Side-chain substitutions in a nanobody against an archaeal HTH domain-containing protein

The site on this HTH domain-containing protein, from an Altiarchaeales archaeon, posed a mixed chemical problem: a binder had to cover aliphatic and aromatic side chains while accommodating the charged residues around them. Every structure described here was modelled, and every gain, loss or unchanged outcome was a computed estimate rather than a measurement.

Target sequence: MKSELSPIDNAIVKTIKDARRPISTYKLAKETKLSWSTVNSHCYKLKSFGILDMMSKRTPFGQKKMLWSVVKRR

Starting nanobody: QVQLVESGGSLVQPGGSLRLSCAASGRTYSIINVGWFRQAPGKEREFVAAIIWIIERPNYADSAKGRFTLSRDNTKNTVYLQMNSLKPDDTAVYYCAARTRPSRSYSAEEFAYWGQGTQVTVSS

The predicted pose of the binder on its target:
């Protein structure tokens, strides 16, 4: 399935840019008022388009948490 | 549907500077890249520079690195190509181009939307 960028994608990227730091999927969902699953799928789409970078981090409770940032350099 | 309008082409002396503009309209939320190609007489269109639209991250052809700067106005749907240290070899028609589909290459055939072009001439 090929998709174009949508207004949701634009809003997510703007939120990430405004955070100025890597931001979790959870916080991004909270800030955009979108479901976690919607934000998650759009973030992976944006990563596949070369717009976002992702890193993983473990919480103090051992769970894996994804942090999102905009691609800064190639 | 994306529409592109270029402006700013002119005659300049070697070593001079020039700023090209490209205004985008239509479904601009769908744009992945906007950039510039150029075509000198008898040659194929050559990639110059492109920006990842929504994060404003530029990418340059080797011939442009260090001399040209591509930027986007945060409040407008306009990209600018600042061209410094111009050489006669930079003489060409400059085309603004956009795409809404991802690609790893900057070949002209990967760009679906084109402006009409603006002439840049670098000559004594």
């Amino acid at each position: 399935m090929k998709s174009e960028l949508s207004p949701i994608d634009n809003a997510i990227v703007k939120t990430i840019k405004d955070a100025r730091r890597p931001i979790s999927t959870y916080k991004l969902a909270k800030e955009t008022k979108l479901s976690w699953s919607t934000v998650n799928s759009h973030c992976y789409k944006l990563k596949s388009f070369g717009i976002l970078d992702m890193m993983s981090k473990r919480t103090p409770f051992g769970q894996k948490k994804m942090l999102w940032s905009v691609v800064k350099r190639r | 549907q994306v529409q592109l309008v270029e402006s700013g082409g002119s005659l300049v002396q070697p070593g001079g500077s020039l700023r090209l503009s490209c205004a985008a309209s239509g479904r601009t939320y769908s744009i992945i890249n906007v950039g510039w190609f150029r075509q000198a007489p008898g040659k194929e269109r050559e990639f110059v520079a492109a920006i990842i639209w929504i994060i404003e991250r530029p990418n340059y052809a080797d011939s442009a690195k260090g001399r040209f700067t591509l930027s986007r106005d945060n409040t407008k749907n306009t990209v600018y190509l600042q061209m410094n240290s111009l050489k006669p070899d930079d003489t060409a028609v400059y085309y603004c181009a956009a795409r809404t589909r991802p690609s790893r290459s900057y070949s002209a055939e990967e760009f679906a939307y084109w402006g009409q072009g603006t002439q840049v001439t670098v000559s004594s």

Residues were numbered sequentially along each chain, without an antibody numbering scheme. The nanobody reached the target through its three binding loops, CDR1, CDR2 and CDR3. Each variant was made from and compared with the incumbent, the best design so far, which was initially the starting nanobody.

Substituting Tyr29 to Met in CDR1 and Ile55 to Pro in CDR2 made predicted binding far weaker. Tyr29 had rested against target Ser6 and Pro7, and Ile55 against target Val70. The variant could not be placed reliably on the target. Proline may have distorted CDR2, but its effect was not isolated.

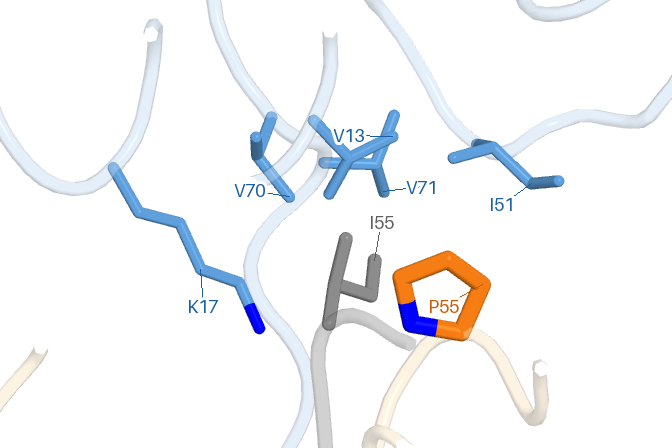
Binder Ile55 to Pro, with the old side chain in gray, the new in orange, and target residues including Ile51 and Val70 in blue. The close-ups each come from a single predicted structure, whose polar contacts are dashed; some don't hold up in repeat predictions, and the text doesn't count them.

A variant combining Tyr29 to Thr, Ile54 to Leu in CDR2 and Pro102 to Met in CDR3 was far inferior by the score. Ile54 had contacted target Val13 and Ile51, and Pro102 target Phe49. With all three loops altered and no dependable complex, the cause remained unassigned.

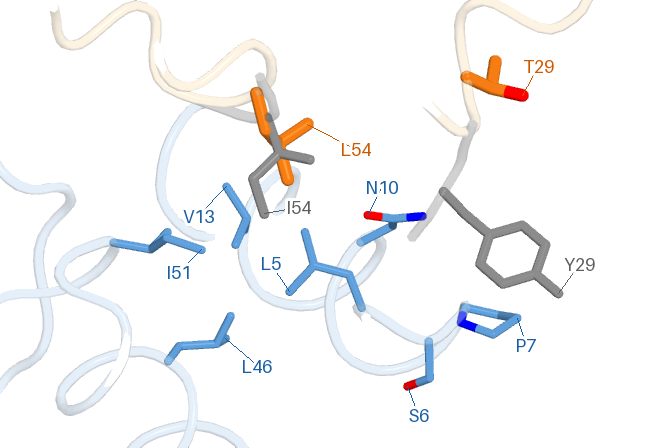
Binder Ile54 to Leu and Tyr29 to Thr, with target Pro7, Asn10, Val13 and Ile51.

With Ser30 to Met in CDR1, Ile55 to Met and Pro102 to Leu, the nanobody was predicted to bind far more weakly. Ser30 had only grazed target Leu5, whereas the other two had made nonpolar contacts. The replacements were all hydrophobic, yet no convincing binding arrangement emerged.

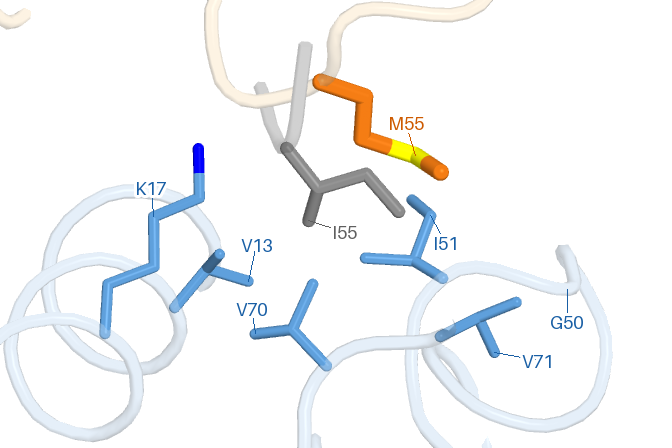
Binder Ile55 to Met beside target Ile51, Val70 and Val71.

Ser30 to Tyr, together with Glu56 to Trp and Arg57 to Ala in CDR2, was expected to give a far weaker binder. The substitutions removed the Glu56 carboxylate that paired with target Lys17 and the long Arg57 side chain that lay along target Val71, Arg73 and Arg74. The new contacts were too uncertain to interpret.

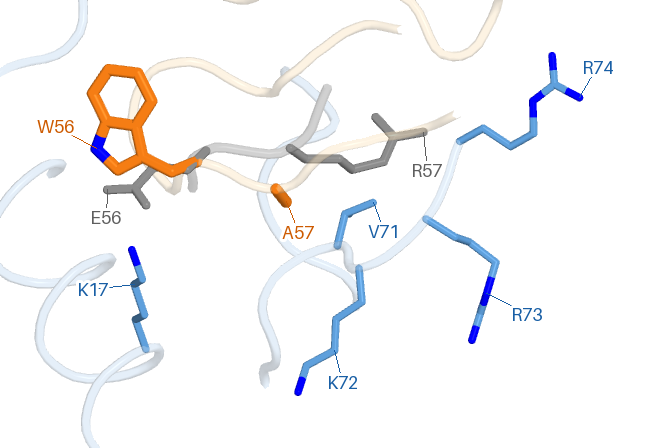
Binder Arg57 to Ala and Glu56 to Trp, with target Lys17, Arg73 and Arg74.

Predicted binding was far weaker after Tyr29 to Asn and, in CDR3, Arg101 to Trp. Arg101 had lacked a steady target contact, so loss of the Tyr29 ring was a plausible cause. The complex was unresolved, however, and the bulky tryptophan could also have disturbed its loop.

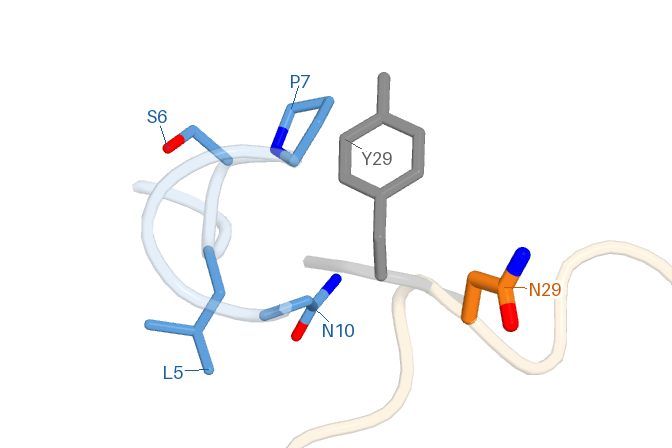
Binder Tyr29 to Asn near target Ser6, Pro7 and Asn10.

Ile55 to Val alone was inferior by the score. Valine still touched target Val70 and retained the branched shape of isoleucine. Being one carbon smaller, it probably filled that hydrophobic surface less completely.

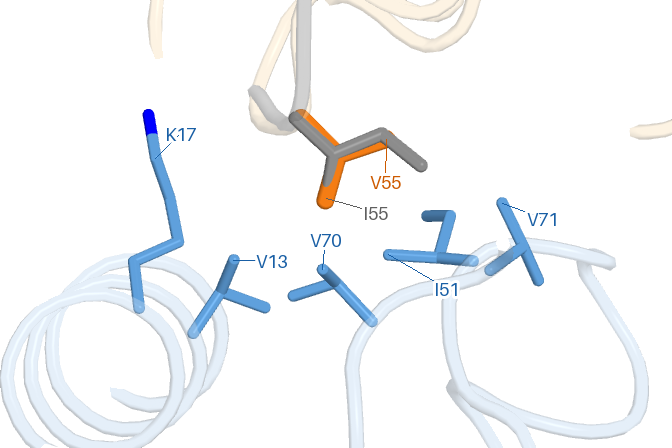
Binder Ile55 to Val beside target Ile51, Val70 and Val71.

The Pro102 to Gly variant was predicted to bind more weakly. Proline had sat against target Phe49, whereas glycine only brushed target Ser48 and Phe49. Binder residues 32, 54 and 55 gained contacts, but Tyr29 lost its backbone hydrogen bond to target Asn10, and Arg57 left target Val71. The proline ring probably supplied both nonpolar surface and loop rigidity.

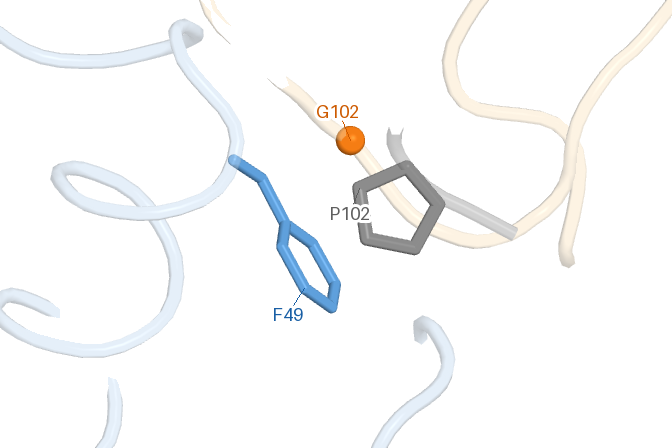
Binder Pro102 to Gly beside target Phe49.

Tyr29 to Phe left predicted binding essentially unchanged, and the incumbent was retained. Phenylalanine preserved the contacts with target Ser6 and Pro7 and the backbone hydrogen bond to target Asn10, suggesting that the tyrosine hydroxyl contributed little.

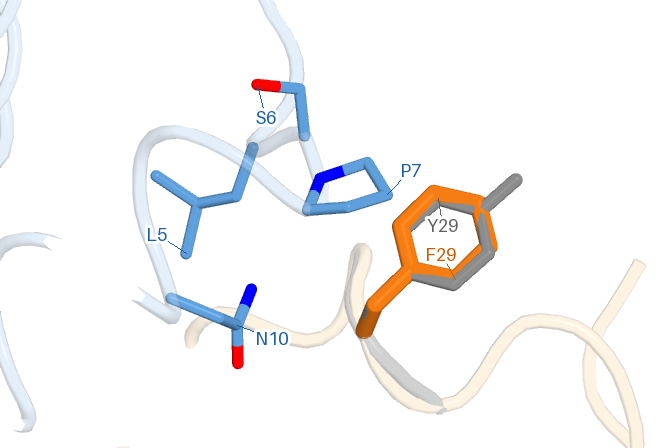
Binder Tyr29 to Phe near target Ser6, Pro7 and Asn10.

Pairing Ile54 to Trp with Asn59 to Phe, both in CDR2, was far inferior by the score. Asn59 had made no persistent target contact. Tryptophan may have been too large for the space Ile54 occupied beside target Val13 and Ile51, although no trustworthy complex was available to confirm this.

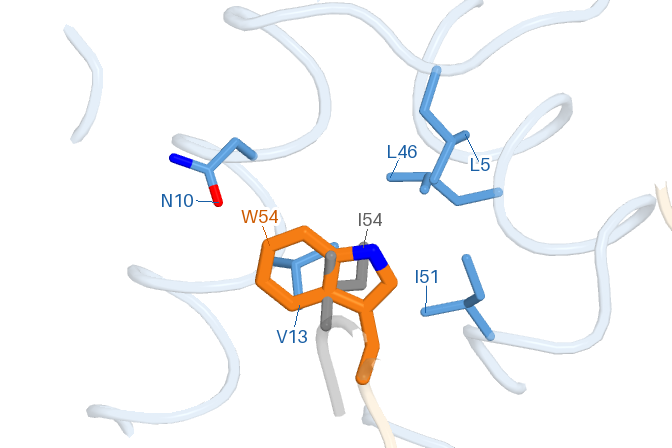
Binder Ile54 to Trp among target Asn10, Val13 and Ile51.

A variant carrying Tyr29 to Trp, Ile55 to Phe and Asn59 to Phe was expected to be a far weaker binder. It enlarged the side chains that had met target Pro7 and Val70. Crowding was possible, but its position on the target remained undetermined.

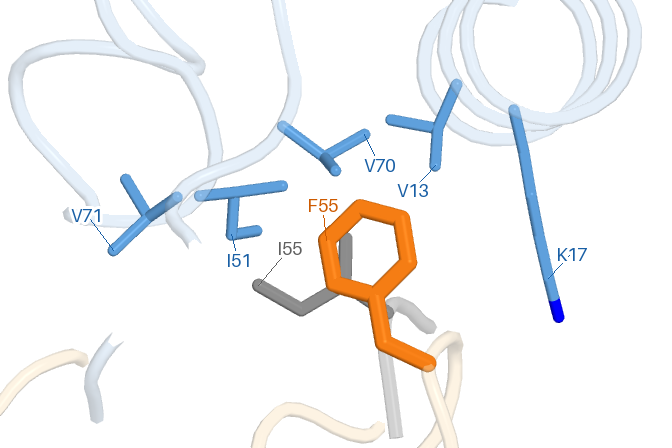
Binder Ile55 to Phe beside target Val13, Ile51 and Val70.

Ile52 to Phe in CDR2, Arg57 to Glu and Pro102 to Leu together made predicted binding far weaker. Ile52 had lightly touched target Gly50 and Ile51. Glutamate might have complemented target Arg73 and Arg74, but the proline facing target Phe49 was removed at the same time, and no reliable interface emerged.

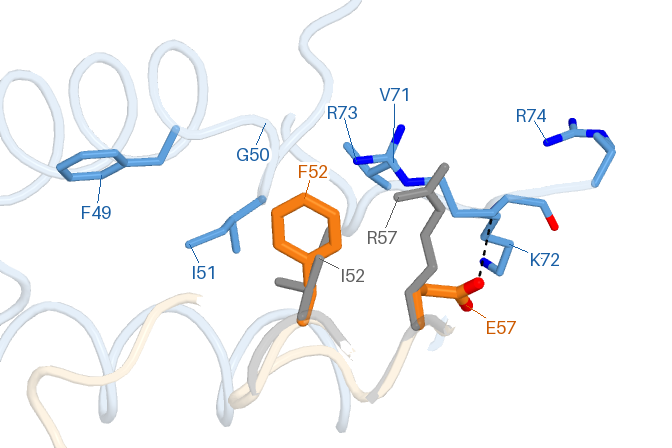
Binder Arg57 to Glu and Ile52 to Phe, with target Gly50, Ile51, Arg73 and Arg74.

With Ile32 to Phe in CDR1 and Ile54 to Leu, the nanobody was predicted to bind more tightly and became the incumbent. Ile32 had contacted target Leu5 and Phe49, while phenylalanine met target Phe49 and Ile51. Leu54 exchanged target Ile51 for Asn10, keeping the contact with target Val13 and the backbone hydrogen bond to target Lys17. Binder Arg57 lost touch with target Arg73. The two new side chains may have shared the hydrophobic patch more effectively, though neither could be credited alone.

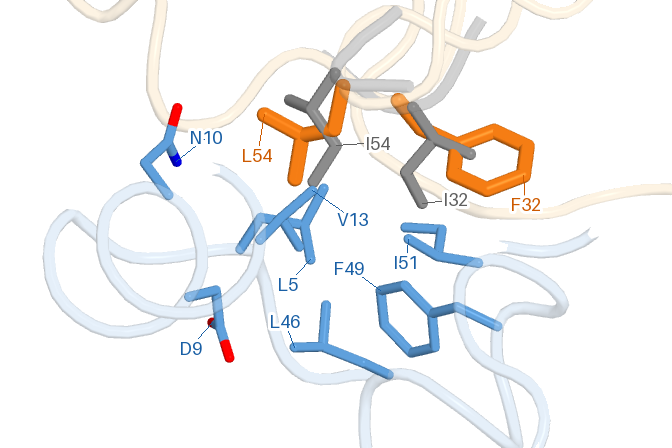
Binder Ile54 to Leu and Ile32 to Phe, with target Asn10, Val13, Phe49 and Ile51.

Tyr29 to Arg was far inferior to this incumbent by the score. Arginine only skimmed target Asn10, giving up the backbone hydrogen bond and the contacts with target Ser6 and Pro7. A new hydrogen bond between binder Thr100 and target Glu4 did not compensate. Given the tolerance of phenylalanine, this pointed to a preference for a six-membered aromatic ring.

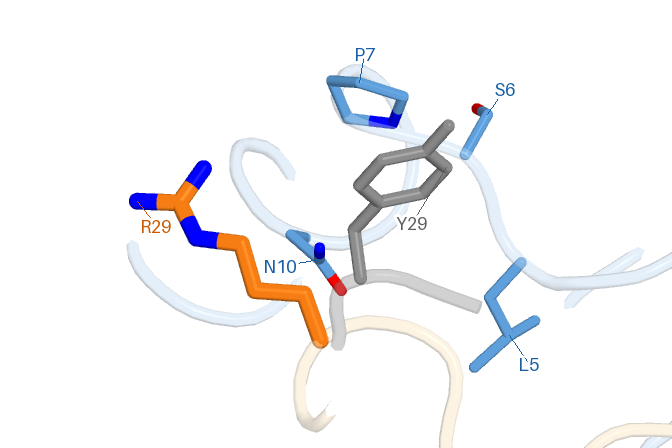
Binder Tyr29 to Arg near target Ser6, Pro7 and Asn10.

Thr100 to Leu in CDR3 made predicted binding stronger and was carried forward. Both side chains lay against target Glu4, while elsewhere binder Arg57 lost a hydrogen bond to the backbone of target Lys72. Leucine may have covered the nonpolar stem of the glutamate better, but the contacts did not explain the gain.

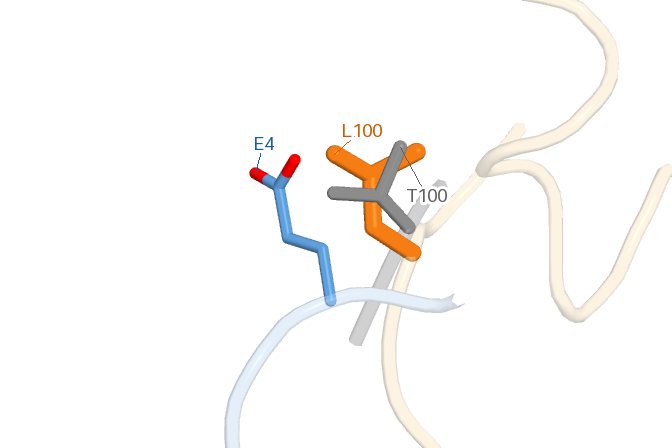
Binder Thr100 to Leu beside target Glu4.

Glu56 to Gly with Arg101 to Gln was about level by the score and was not adopted. Glycine gave up the salt bridge to target Lys17, while residue 101 traded contact with target Met1 for a hydrogen bond to the backbone of target Ser3. Either the salt bridge mattered little or the two effects offset each other.

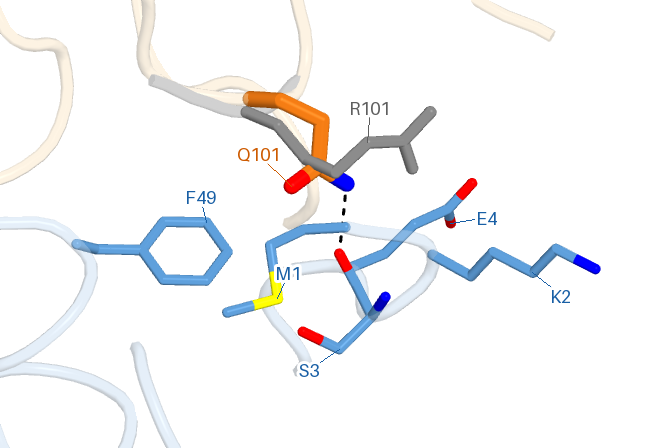
Binder Arg101 to Gln near target Met1, Ser3 and Glu4.

Ile52 to Phe alone was expected to give a far weaker binder. Marginal contacts with target Gly50 and Ile51 became marginal contacts with target Phe49 and Ile51. Binder Ser30 and Leu54 newly engaged target Leu5, and Arg57 regained target Arg73. The ring may have shifted the loops unfavorably, but the contacts themselves did not account for the loss.

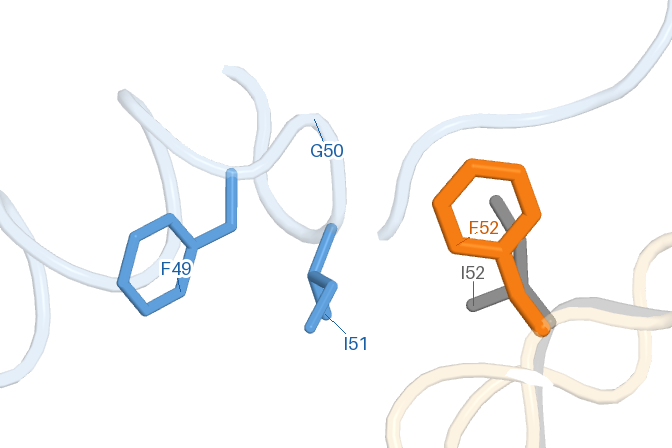
Binder Ile52 to Phe near target Phe49, Gly50 and Ile51.

A variant with Asn33 to Glu in CDR1, Arg57 to Thr and Glu109 to Ala in CDR3 was superior by the score and became the incumbent. Arg57 had touched target Val71 while holding its positive charge near target Arg74, whereas neutral threonine settled against target Arg73 and Arg74. Relief of repulsion was a plausible explanation. Residues 33 and 109 had no steady target contact before or after, but could have contributed indirectly.

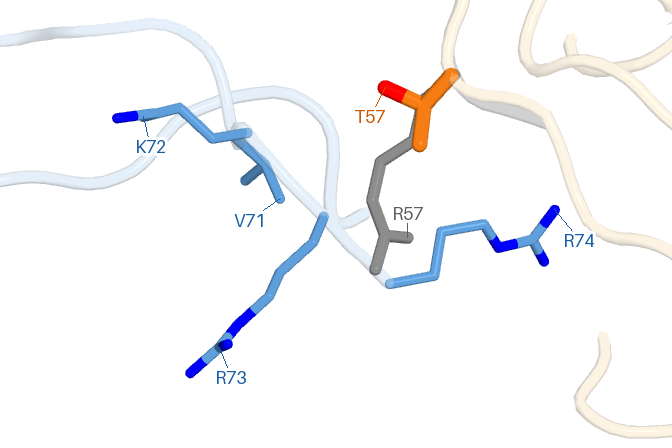
Binder Arg57 to Thr beside target Val71, Arg73 and Arg74.

Phe32 to Val with Leu100 to Val was predicted to bind about as tightly as the incumbent, which was retained. Val32 kept target Leu5 and Phe49, both contacted by Phe32 in this incumbent, but did not reach target Ile51. Residue 100 only grazed target Glu4 and Phe49 in either form. Smaller hydrophobic side chains thus appeared acceptable, at least as a pair.

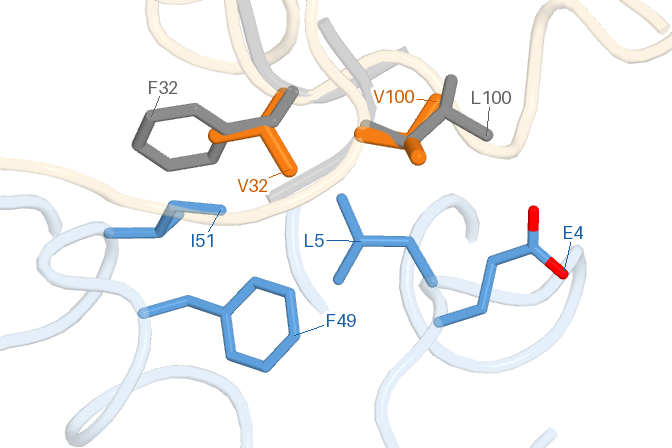
Binder Phe32 to Val and Leu100 to Val, with target Glu4, Leu5, Phe49 and Ile51.

The best design overall carried Ile32 to Phe, Asn33 to Glu, Ile54 to Leu, Arg57 to Thr, Thr100 to Leu and Glu109 to Ala. It was far superior to the starting nanobody by the score, and its interface was modelled with confidence.

Final nanobody: QVQLVESGGSLVQPGGSLRLSCAASGRTYSIFEVGWFRQAPGKEREFVAAIIWLIETPNYADSAKGRFTLSRDNTKNTVYLQMNSLKPDDTAVYYCAARLRPSRSYSAAEFAYWGQGTQVTVSS

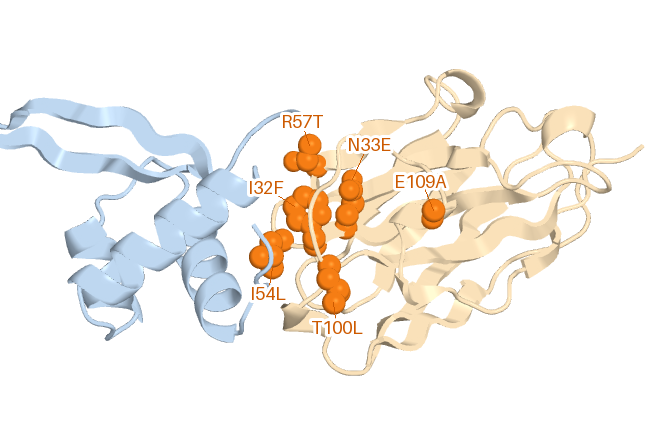
The final complex, with the target in pale blue, the binder in pale orange and the side chains that differ from the start as orange spheres.

The predictions favored a binder with closely fitted hydrophobic side chains: tyrosine or phenylalanine at position 29 against target Ser6 and Pro7, a nonpolar residue at 32 against target Leu5 and Phe49, leucine at 54 beside target Val13, isoleucine at 55 on target Val70, and proline at 102 on target Phe49. At the margins they favored leucine over threonine at 100 and, with less certainty, a small neutral residue at 57 facing the target arginines. Binder Arg27 and Glu56 kept salt bridges to target Glu4 and Lys17, although the former was never varied and the latter may have been dispensable. The clearest things to avoid were arginine at 29, phenylalanine at 52, shortening Ile55 to Val and glycine at 102.